Mutating a nanobody against a DUF3892 protein

The starting design is a 117-residue nanobody that sets all three CDR loops against the strands and loops of its target, a DUF3892 domain-containing protein from Acetobacteraceae. Every structure and binding outcome here comes from computation rather than experiment.

Target sequence: MSEKWAKYIIVAVRYNSSDKHIHSVKRCEDLGDKLGDSEVRTKNAIVNAIENKNLTYATAYQDESGEWVEGAKVSVVVVNGKKYLRTDSNKKEEDNLGNLPEF

Starting nanobody: QVQLAESGGGLVQPGGSLRLSCSASGGISNIIESGWYRQAPGKQRELVASIDLFRGRPTNYADSVKGRFTISRDNVEKRVYLEMNNLKPEDTAVYYCNADGVFGNYWGQGTQVTVSS

In silico complex, binder last:
């Protein structure tokens, strides 16, 4: 069994039409030897999983050469009482999971 | 339009070999897992072999093909292969390529493999 990078891998993102906030993501369970089926989850479900269930999330994407590339670990950042999903330590009032494809 | 295409099928004698190739056209991208399935007349479609494209490893082989068939991939050409060796009459079937990814699940139209003297 290969080393799991996180419990879940986020591979796509859907943004709200009116702002930069994430509406939902597609995630797959990292099974070590493969990814499980993709599932749609809301931003709030991901925040809850990270904060209250101690579940880990990371991103991955397919580069121009066709290789799947590990992205970064996902954390919850709180700015002015609101929660955001980010792959950096930047405390901006916005979600940012990097250059994931949108669905 | 997104499509998968199989090639490499044909008529071969028992003990022979064939190499099937599956290629994607159109906008097929972000595939996580691919596989080969087969269906003989009057039988249900069955998994032959699968490969995880996230880490590049075969994930399953049907018991009847272990040691004889090998699944592999070429990420640059976006192809998945099935090398079939020591073919038996029982391997006669239509072989289908499957690709499962972030944006959908895709199937090819199938290629006939016939193993007969």

Numbering is sequential along each chain, with no antibody scheme. Binder I32 in CDR1 and F54 in CDR2 rest on target L35 and W68, while binder R55 forms a salt bridge with target D30. In CDR3, V102 lies against target V11, and F103 meets the target's P101 and its own F103. Each candidate is built on, and compared with, the baseline: the best design so far.

1. Problem: How would binding shift if the binder took on F54->M/R57->Y/V102->W? Solution: It is predicted to weaken greatly, so the baseline stays. The mutations replace two binder packing residues, F54 and V102, along with R57, which hydrogen-bonds to target S2. No reliable bound structure emerges. Tryptophan may be too bulky beside target V11, but its effect is not isolated.

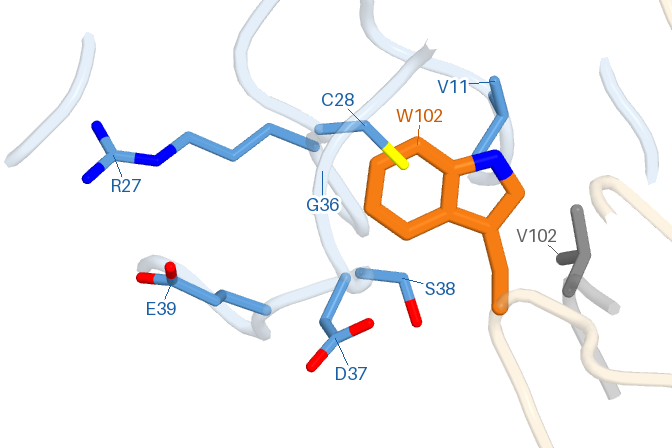
V102->W overlaid on the baseline pose, with the old side chain gray, the new one orange and target residues, including V11, C28 and S38, blue. These views use one predicted model apiece and draw its polar contacts as dashes; the text follows the consensus of the predictions, so the two can differ.

2. Problem: Should I32->V/L53->F/F103->N be considered a downgrade from the baseline? Solution: No, it is predicted to be a lateral move, and is not kept. Binder V32 loses target L35, and N103 only grazes target E102. New binder contacts may compensate, including a backbone hydrogen bond from G56 to target D33 and packing of V102 against target P101.

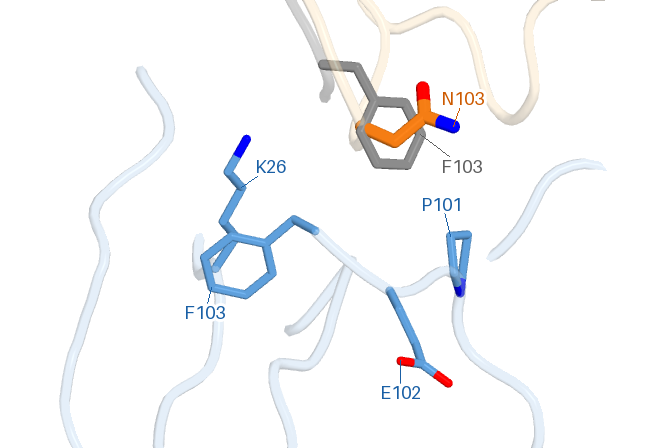
Binder F103->N beside target K26, P101, E102 and F103.

3. Problem: Is the interaction likely to be reinforced by S29->A/L53->P/F54->Y? Solution: No, it is predicted to be badly undermined, and the baseline stands. Binder S29 and L53 hardly reach the target, whereas F54 nestles against target L35, A60 and W68. The candidate cannot be placed with confidence; proline may distort CDR2, or tyrosine's hydroxyl may suit that nonpolar patch poorly.

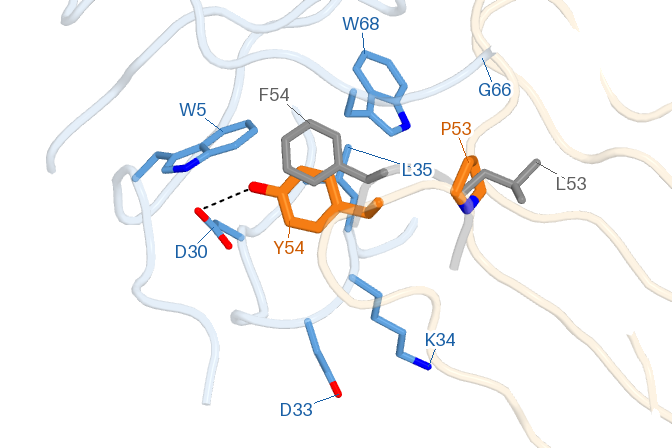
L53->P/F54->Y near target W5, K34, L35 and W68.

4. Problem: Does binding get worse or better with L53->Y/T59->I? Solution: Neither, by prediction, so the baseline is unchanged. Binder Y53 merely brushes target Q62, G66 and W68, leaving its ring little to do. I59 gives up threonine's contact with target K34, while binder G56 gains a backbone hydrogen bond to target D33.

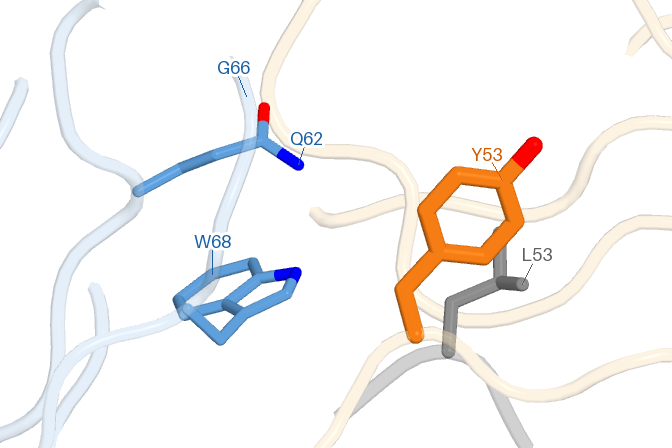
L53->Y beside target Q62, G66 and W68.

5. Problem: How would binding shift with N30->G/I32->L? Solution: It is predicted to strengthen, making this the baseline. Binder G30 keeps the hydrogen bond to target Q62, which needs only backbone, but loses asparagine's packing against target W68. L32 touches that tryptophan, though not target L35, and binder F103 gains target A12. These contacts hardly explain the gain; perhaps glycine lets CDR1 settle more comfortably.

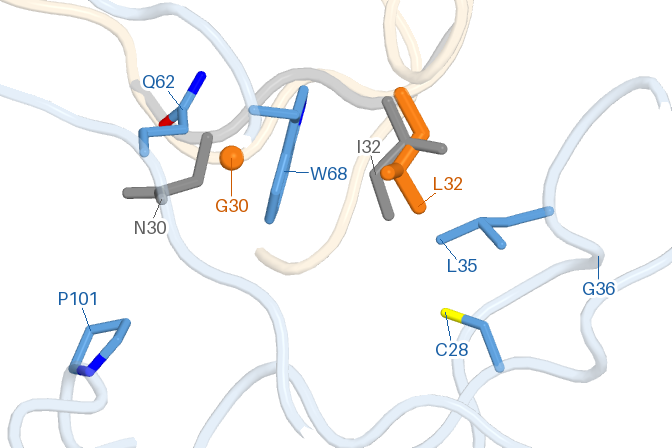
N30->G/I32->L near target L35, Q62 and W68.

6. Problem: Is I31->V/R57->D a downgrade from the baseline? Solution: No, it is a predicted upgrade, and both mutations carry forward. Binder V31 retains the backbone hydrogen bond to target W68. D57 drops arginine's bond to target S2, which binder R55 now leans against, and the salt bridge from binder E33 to target K34 disappears. The contacts offer no clear reason for the improvement.

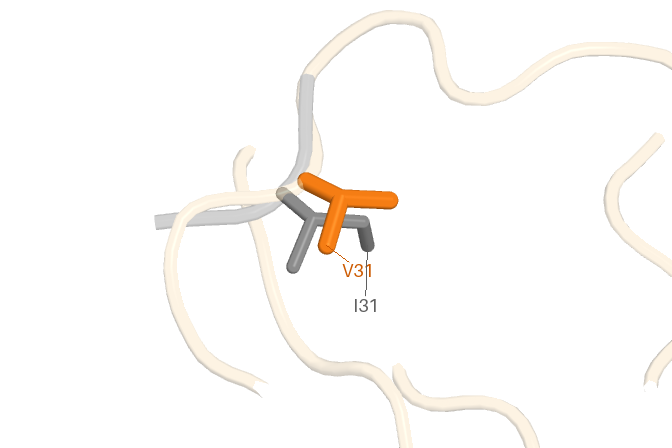
I31->V, with no target residue close enough to draw.

7. Problem: Is L32->I/L53->I likely to reinforce the interaction? Solution: No, predicted binding is left about as is, and so is the baseline. Binder L32, by now touching target L35 and W68, keeps only L35 as isoleucine. Binder F54 also loses target A60, but new backbone hydrogen bonds, including one from I53 to target W68, may balance the lost packing.

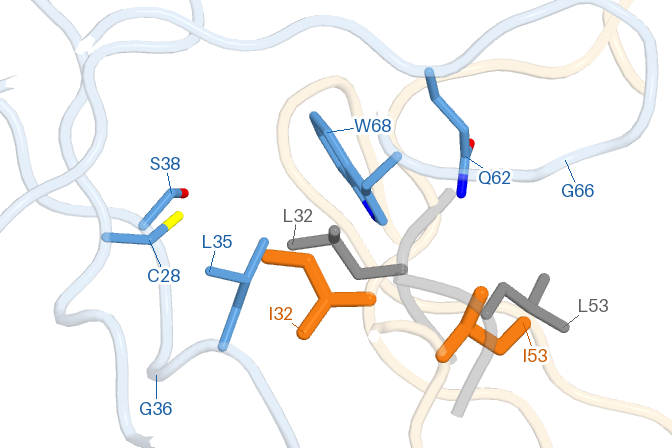
L32->I/L53->I near target L35, Q62 and W68.

8. Problem: Is binding worse or better with L32->F/F54->P? Solution: Far worse, by prediction, and the candidate is dropped. Both original binder residues press against target L35 and W68, and no trustworthy pose remains after the swap. Proline probably strips away packing and constrains CDR2, though the new ring at 32 may contribute.

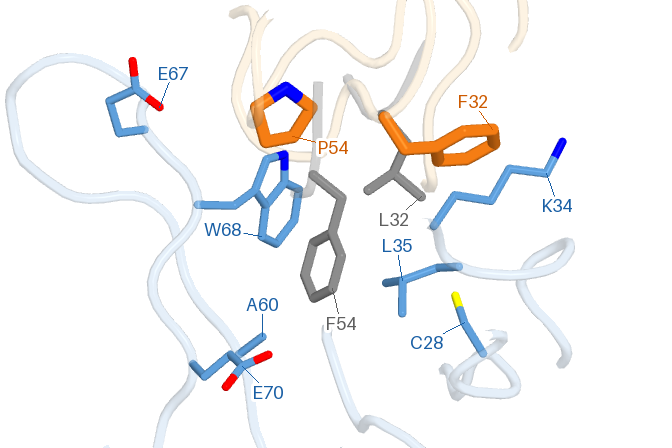
L32->F/F54->P overlaid on the baseline pose near target L35, A60 and W68.

9. Problem: How would binding shift if the binder took on V31->N/V102->W? Solution: It is expected to weaken sharply, so the baseline holds. Binder V31 bonds to target W68 through its backbone, while V102 fits against target V11 and K26. The candidate finds no dependable placement. This repeats the earlier result with W102, hinting that space there is limited.

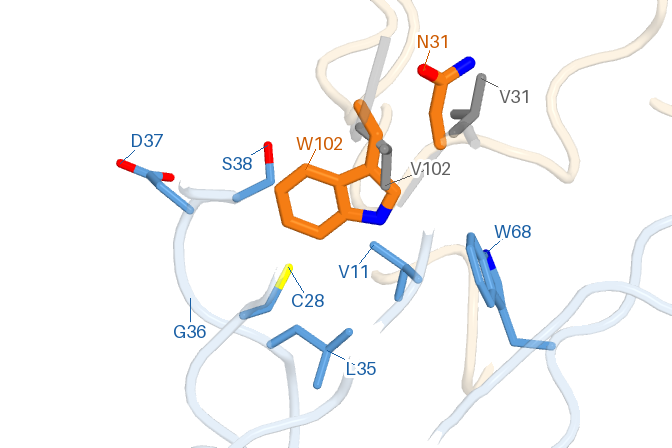
V31->N/V102->W overlaid on the baseline pose near target V11, S38 and W68.

10. Problem: Should L32->K/D52->Q/F54->L count as a downgrade? Solution: No, it is a predicted upgrade and becomes the baseline. Binder K32 preserves packing against target L35 and W68, adding a hydrogen bond to the L35 backbone and a salt bridge with target D37. Lysine plausibly suits this spot by offering a nonpolar stem and a charged tip. Binder Q52 still touches target K34, L54 trades target A60 for W5, and binder L53 gains a backbone bond to target W68. No mutation can be credited alone.

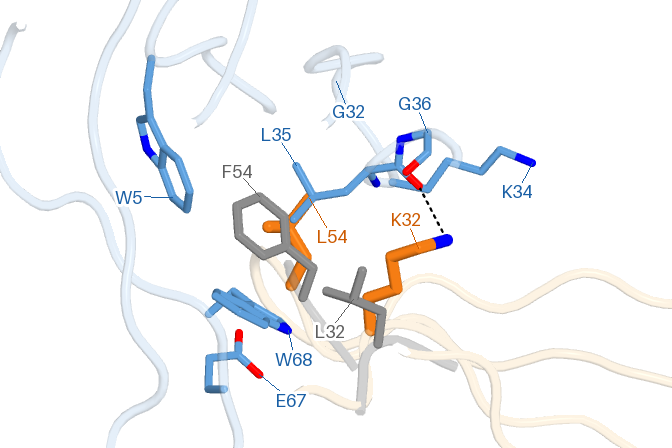
L32->K/F54->L near target W5, K34, L35 and W68.

11. Problem: Is the interaction likely to be reinforced by G30->Q/L54->K? Solution: No, it is predicted to be severely undermined, and the baseline remains. Binder G30 bonds to target Q62, and L54 sits among target W5, K34, L35 and W68. No convincing complex forms, possibly because lysine brings positive charge into a largely nonpolar patch beside another lysine.

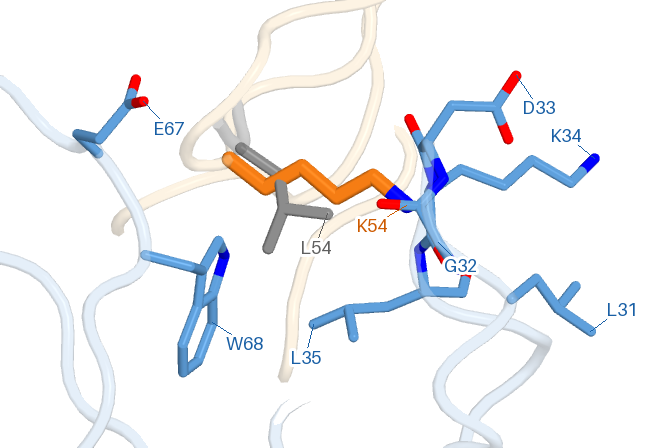
L54->K overlaid on the baseline pose near target K34, L35 and W68.

12. Problem: Does binding get worse or better with G30->R/V31->I? Solution: Much worse, by prediction, so neither mutation is kept. The baseline uses backbone at these positions to bond with target Q62 and W68; the candidate's placement is uncertain. Since earlier designs accommodate binder I31, arginine is the likelier cause.

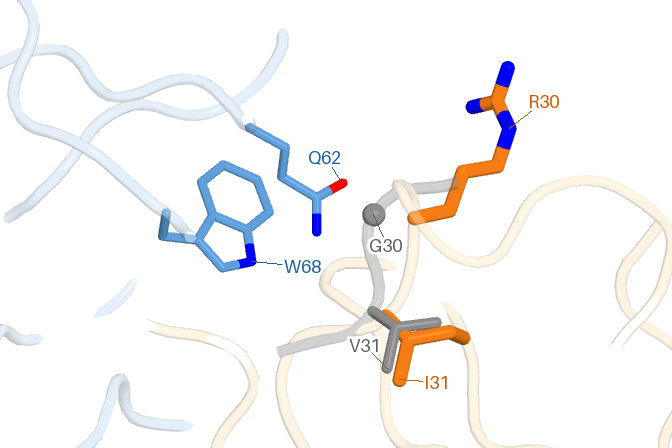
G30->R/V31->I overlaid on the baseline pose beside target Q62 and W68.

13. Problem: How would binding shift with G30->N/L54->F? Solution: It is predicted to weaken, leaving the baseline in place. Binder N30 adds packing against target W68, but F54 exchanges that tryptophan for target D33. Binder K32 loses its salt bridge to target D37, which may outweigh the restored bridge from binder E33 to target K34.

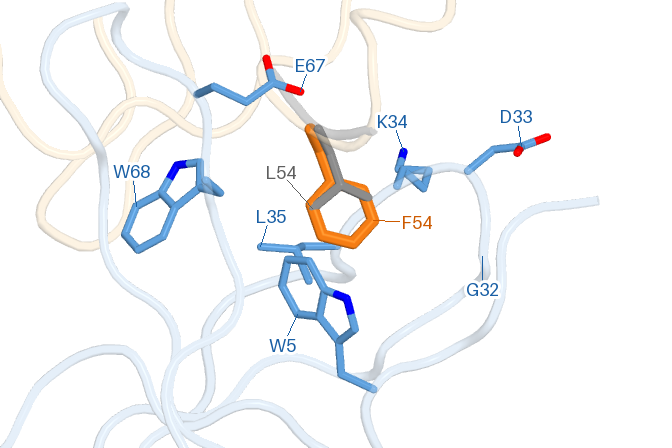
L54->F among target W5, D33, K34, L35 and W68.

14. Problem: Is V102->L/F103->R a downgrade from the baseline? Solution: Yes, a large predicted downgrade, and it is discarded. Binder V102 contacts target V11, S38 and W68, while binder F103 covers target A12, K26, P101 and F103. No reliable pose survives. Leucine may crowd its site, and arginine may be repelled by target K26.

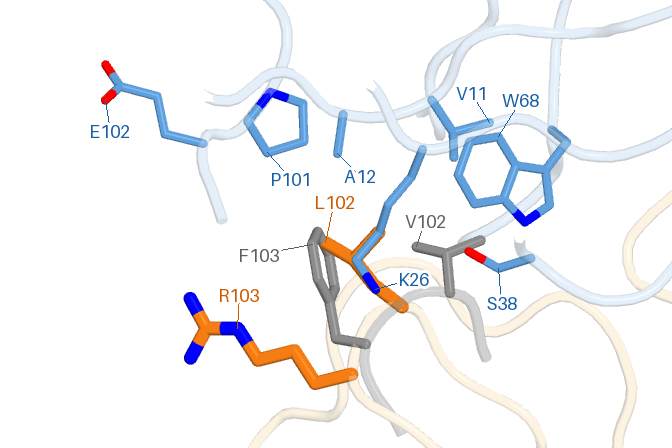
Binder V102->L/F103->R overlaid on the baseline pose near target V11, A12, K26 and P101.

15. Problem: Is L53->A/G56->S likely to reinforce the interaction? Solution: No, predicted binding is essentially unchanged, and the baseline stays. Binder A53 and S56 preserve the hydrogen bonds to target W68 and E67, respectively. Both bonds use the binder's backbone, which probably explains the tolerance. Binder R73 loses its bond to target S65 at no evident cost.

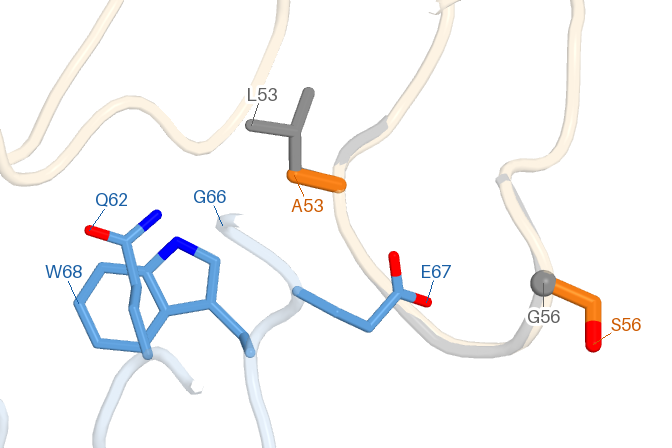
L53->A/G56->S near target Q62, G66, E67 and W68.

16. Problem: Is binding worse or better with K32->F/L53->F/L54->F? Solution: Far worse, as modelled, so the candidate is set aside. Binder F32 reaches target V11 and C28 as well as L35 and W68, but a ring cannot supply lysine's hydrogen bond or salt bridge. Binder F53 keeps its backbone bond, while F54 loses target W68 and CDR3 loses target S38 and A12. The added bulk apparently cannot repay these losses.

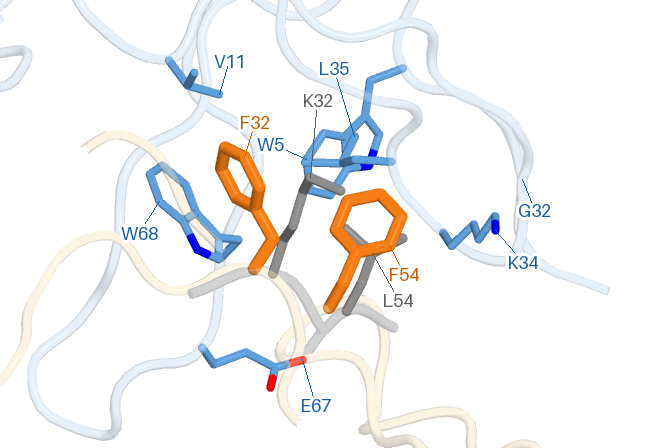
K32->F/L54->F near target W5, V11, L35 and W68.

17. Problem: How would binding shift if the binder took on S29->H/D100->Y/F103->S? Solution: It is predicted to weaken greatly, and the baseline stands. Binder S29 scarcely meets target Q62, and D100 lies near the like-charged target D37. The candidate yields no credible pose. Losing the binder's F103 ring may cost more than relieving that repulsion gains, though the new bulky residues could also interfere.

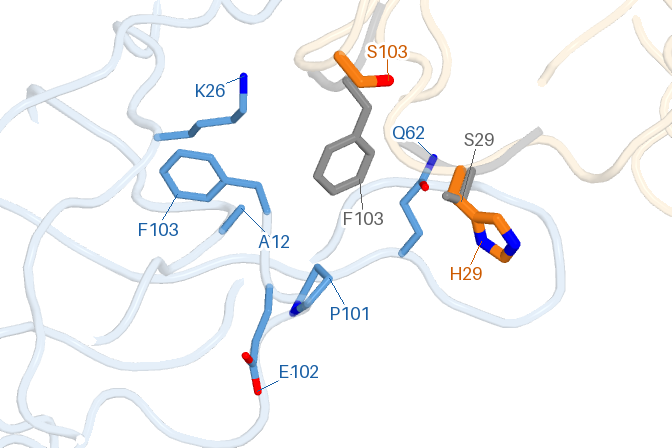
Binder S29->H/F103->S overlaid on the baseline pose near target A12, K26, Q62 and P101.

18. Problem: Should G30->F/L54->F be considered a downgrade? Solution: Yes, a predicted downgrade, and it is not adopted. Binder F30 keeps its backbone bond and adds packing against target W68 and P101. Yet binder F54 again loses target W68, and K32 its bridge to target D37. The resemblance to candidate 13 points toward the shared L54->F.

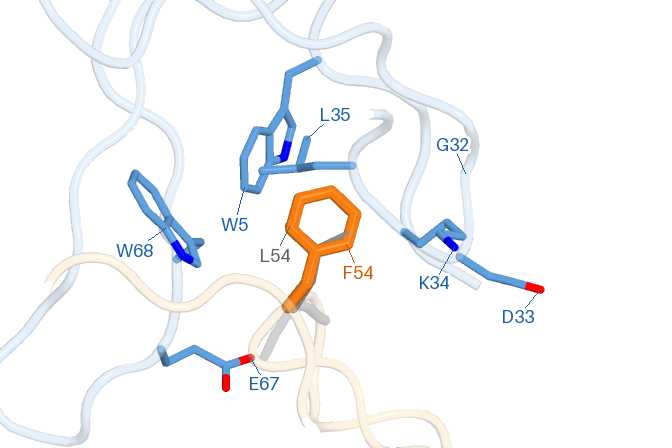
L54->F beside target W5, D33, K34, L35 and W68.

The best design is candidate 10, predicted to bind far better than the start and modelled with a confident interface. It carries N30->G/I31->V/I32->K/D52->Q/F54->L/R57->D.

Final nanobody: QVQLAESGGGLVQPGGSLRLSCSASGGISGVKESGWYRQAPGKQRELVASIQLLRGDPTNYADSVKGRFTISRDNVEKRVYLEMNNLKPEDTAVYYCNADGVFGNYWGQGTQVTVSS

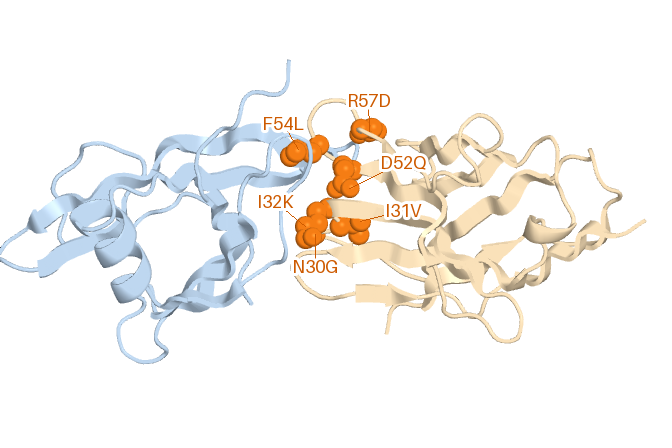
The final complex, with the target pale blue, the binder pale orange and side chains that differ from the start as orange spheres.

What does this target want from a binder? Because mutations always come in groups, individual preferences are inferences. The predictions favor moderate nonpolar packing around target L35 and W68, edged by complementary charges. On the binder, that means lysine at 32 reaching target D37, leucine at 54 touching target W5 and W68, and arginine at 55 pairing with target D30. In CDR3, they favor a compact valine at 102 against target V11 and an aromatic ring at 103 against target P101, although one candidate loses that ring without net cost.

Binder positions 30, 31, 53 and 56 contribute backbone hydrogen bonds to target Q62, E67 and W68. Glycine is favored at 30, while 53 accepts side chains from alanine to tyrosine. The predictions argue against proline at 53 or 54, positive charge at 30, 54 or 103, larger residues at 102, and added aromatic bulk that sacrifices the salt bridge from binder K32 to target D37.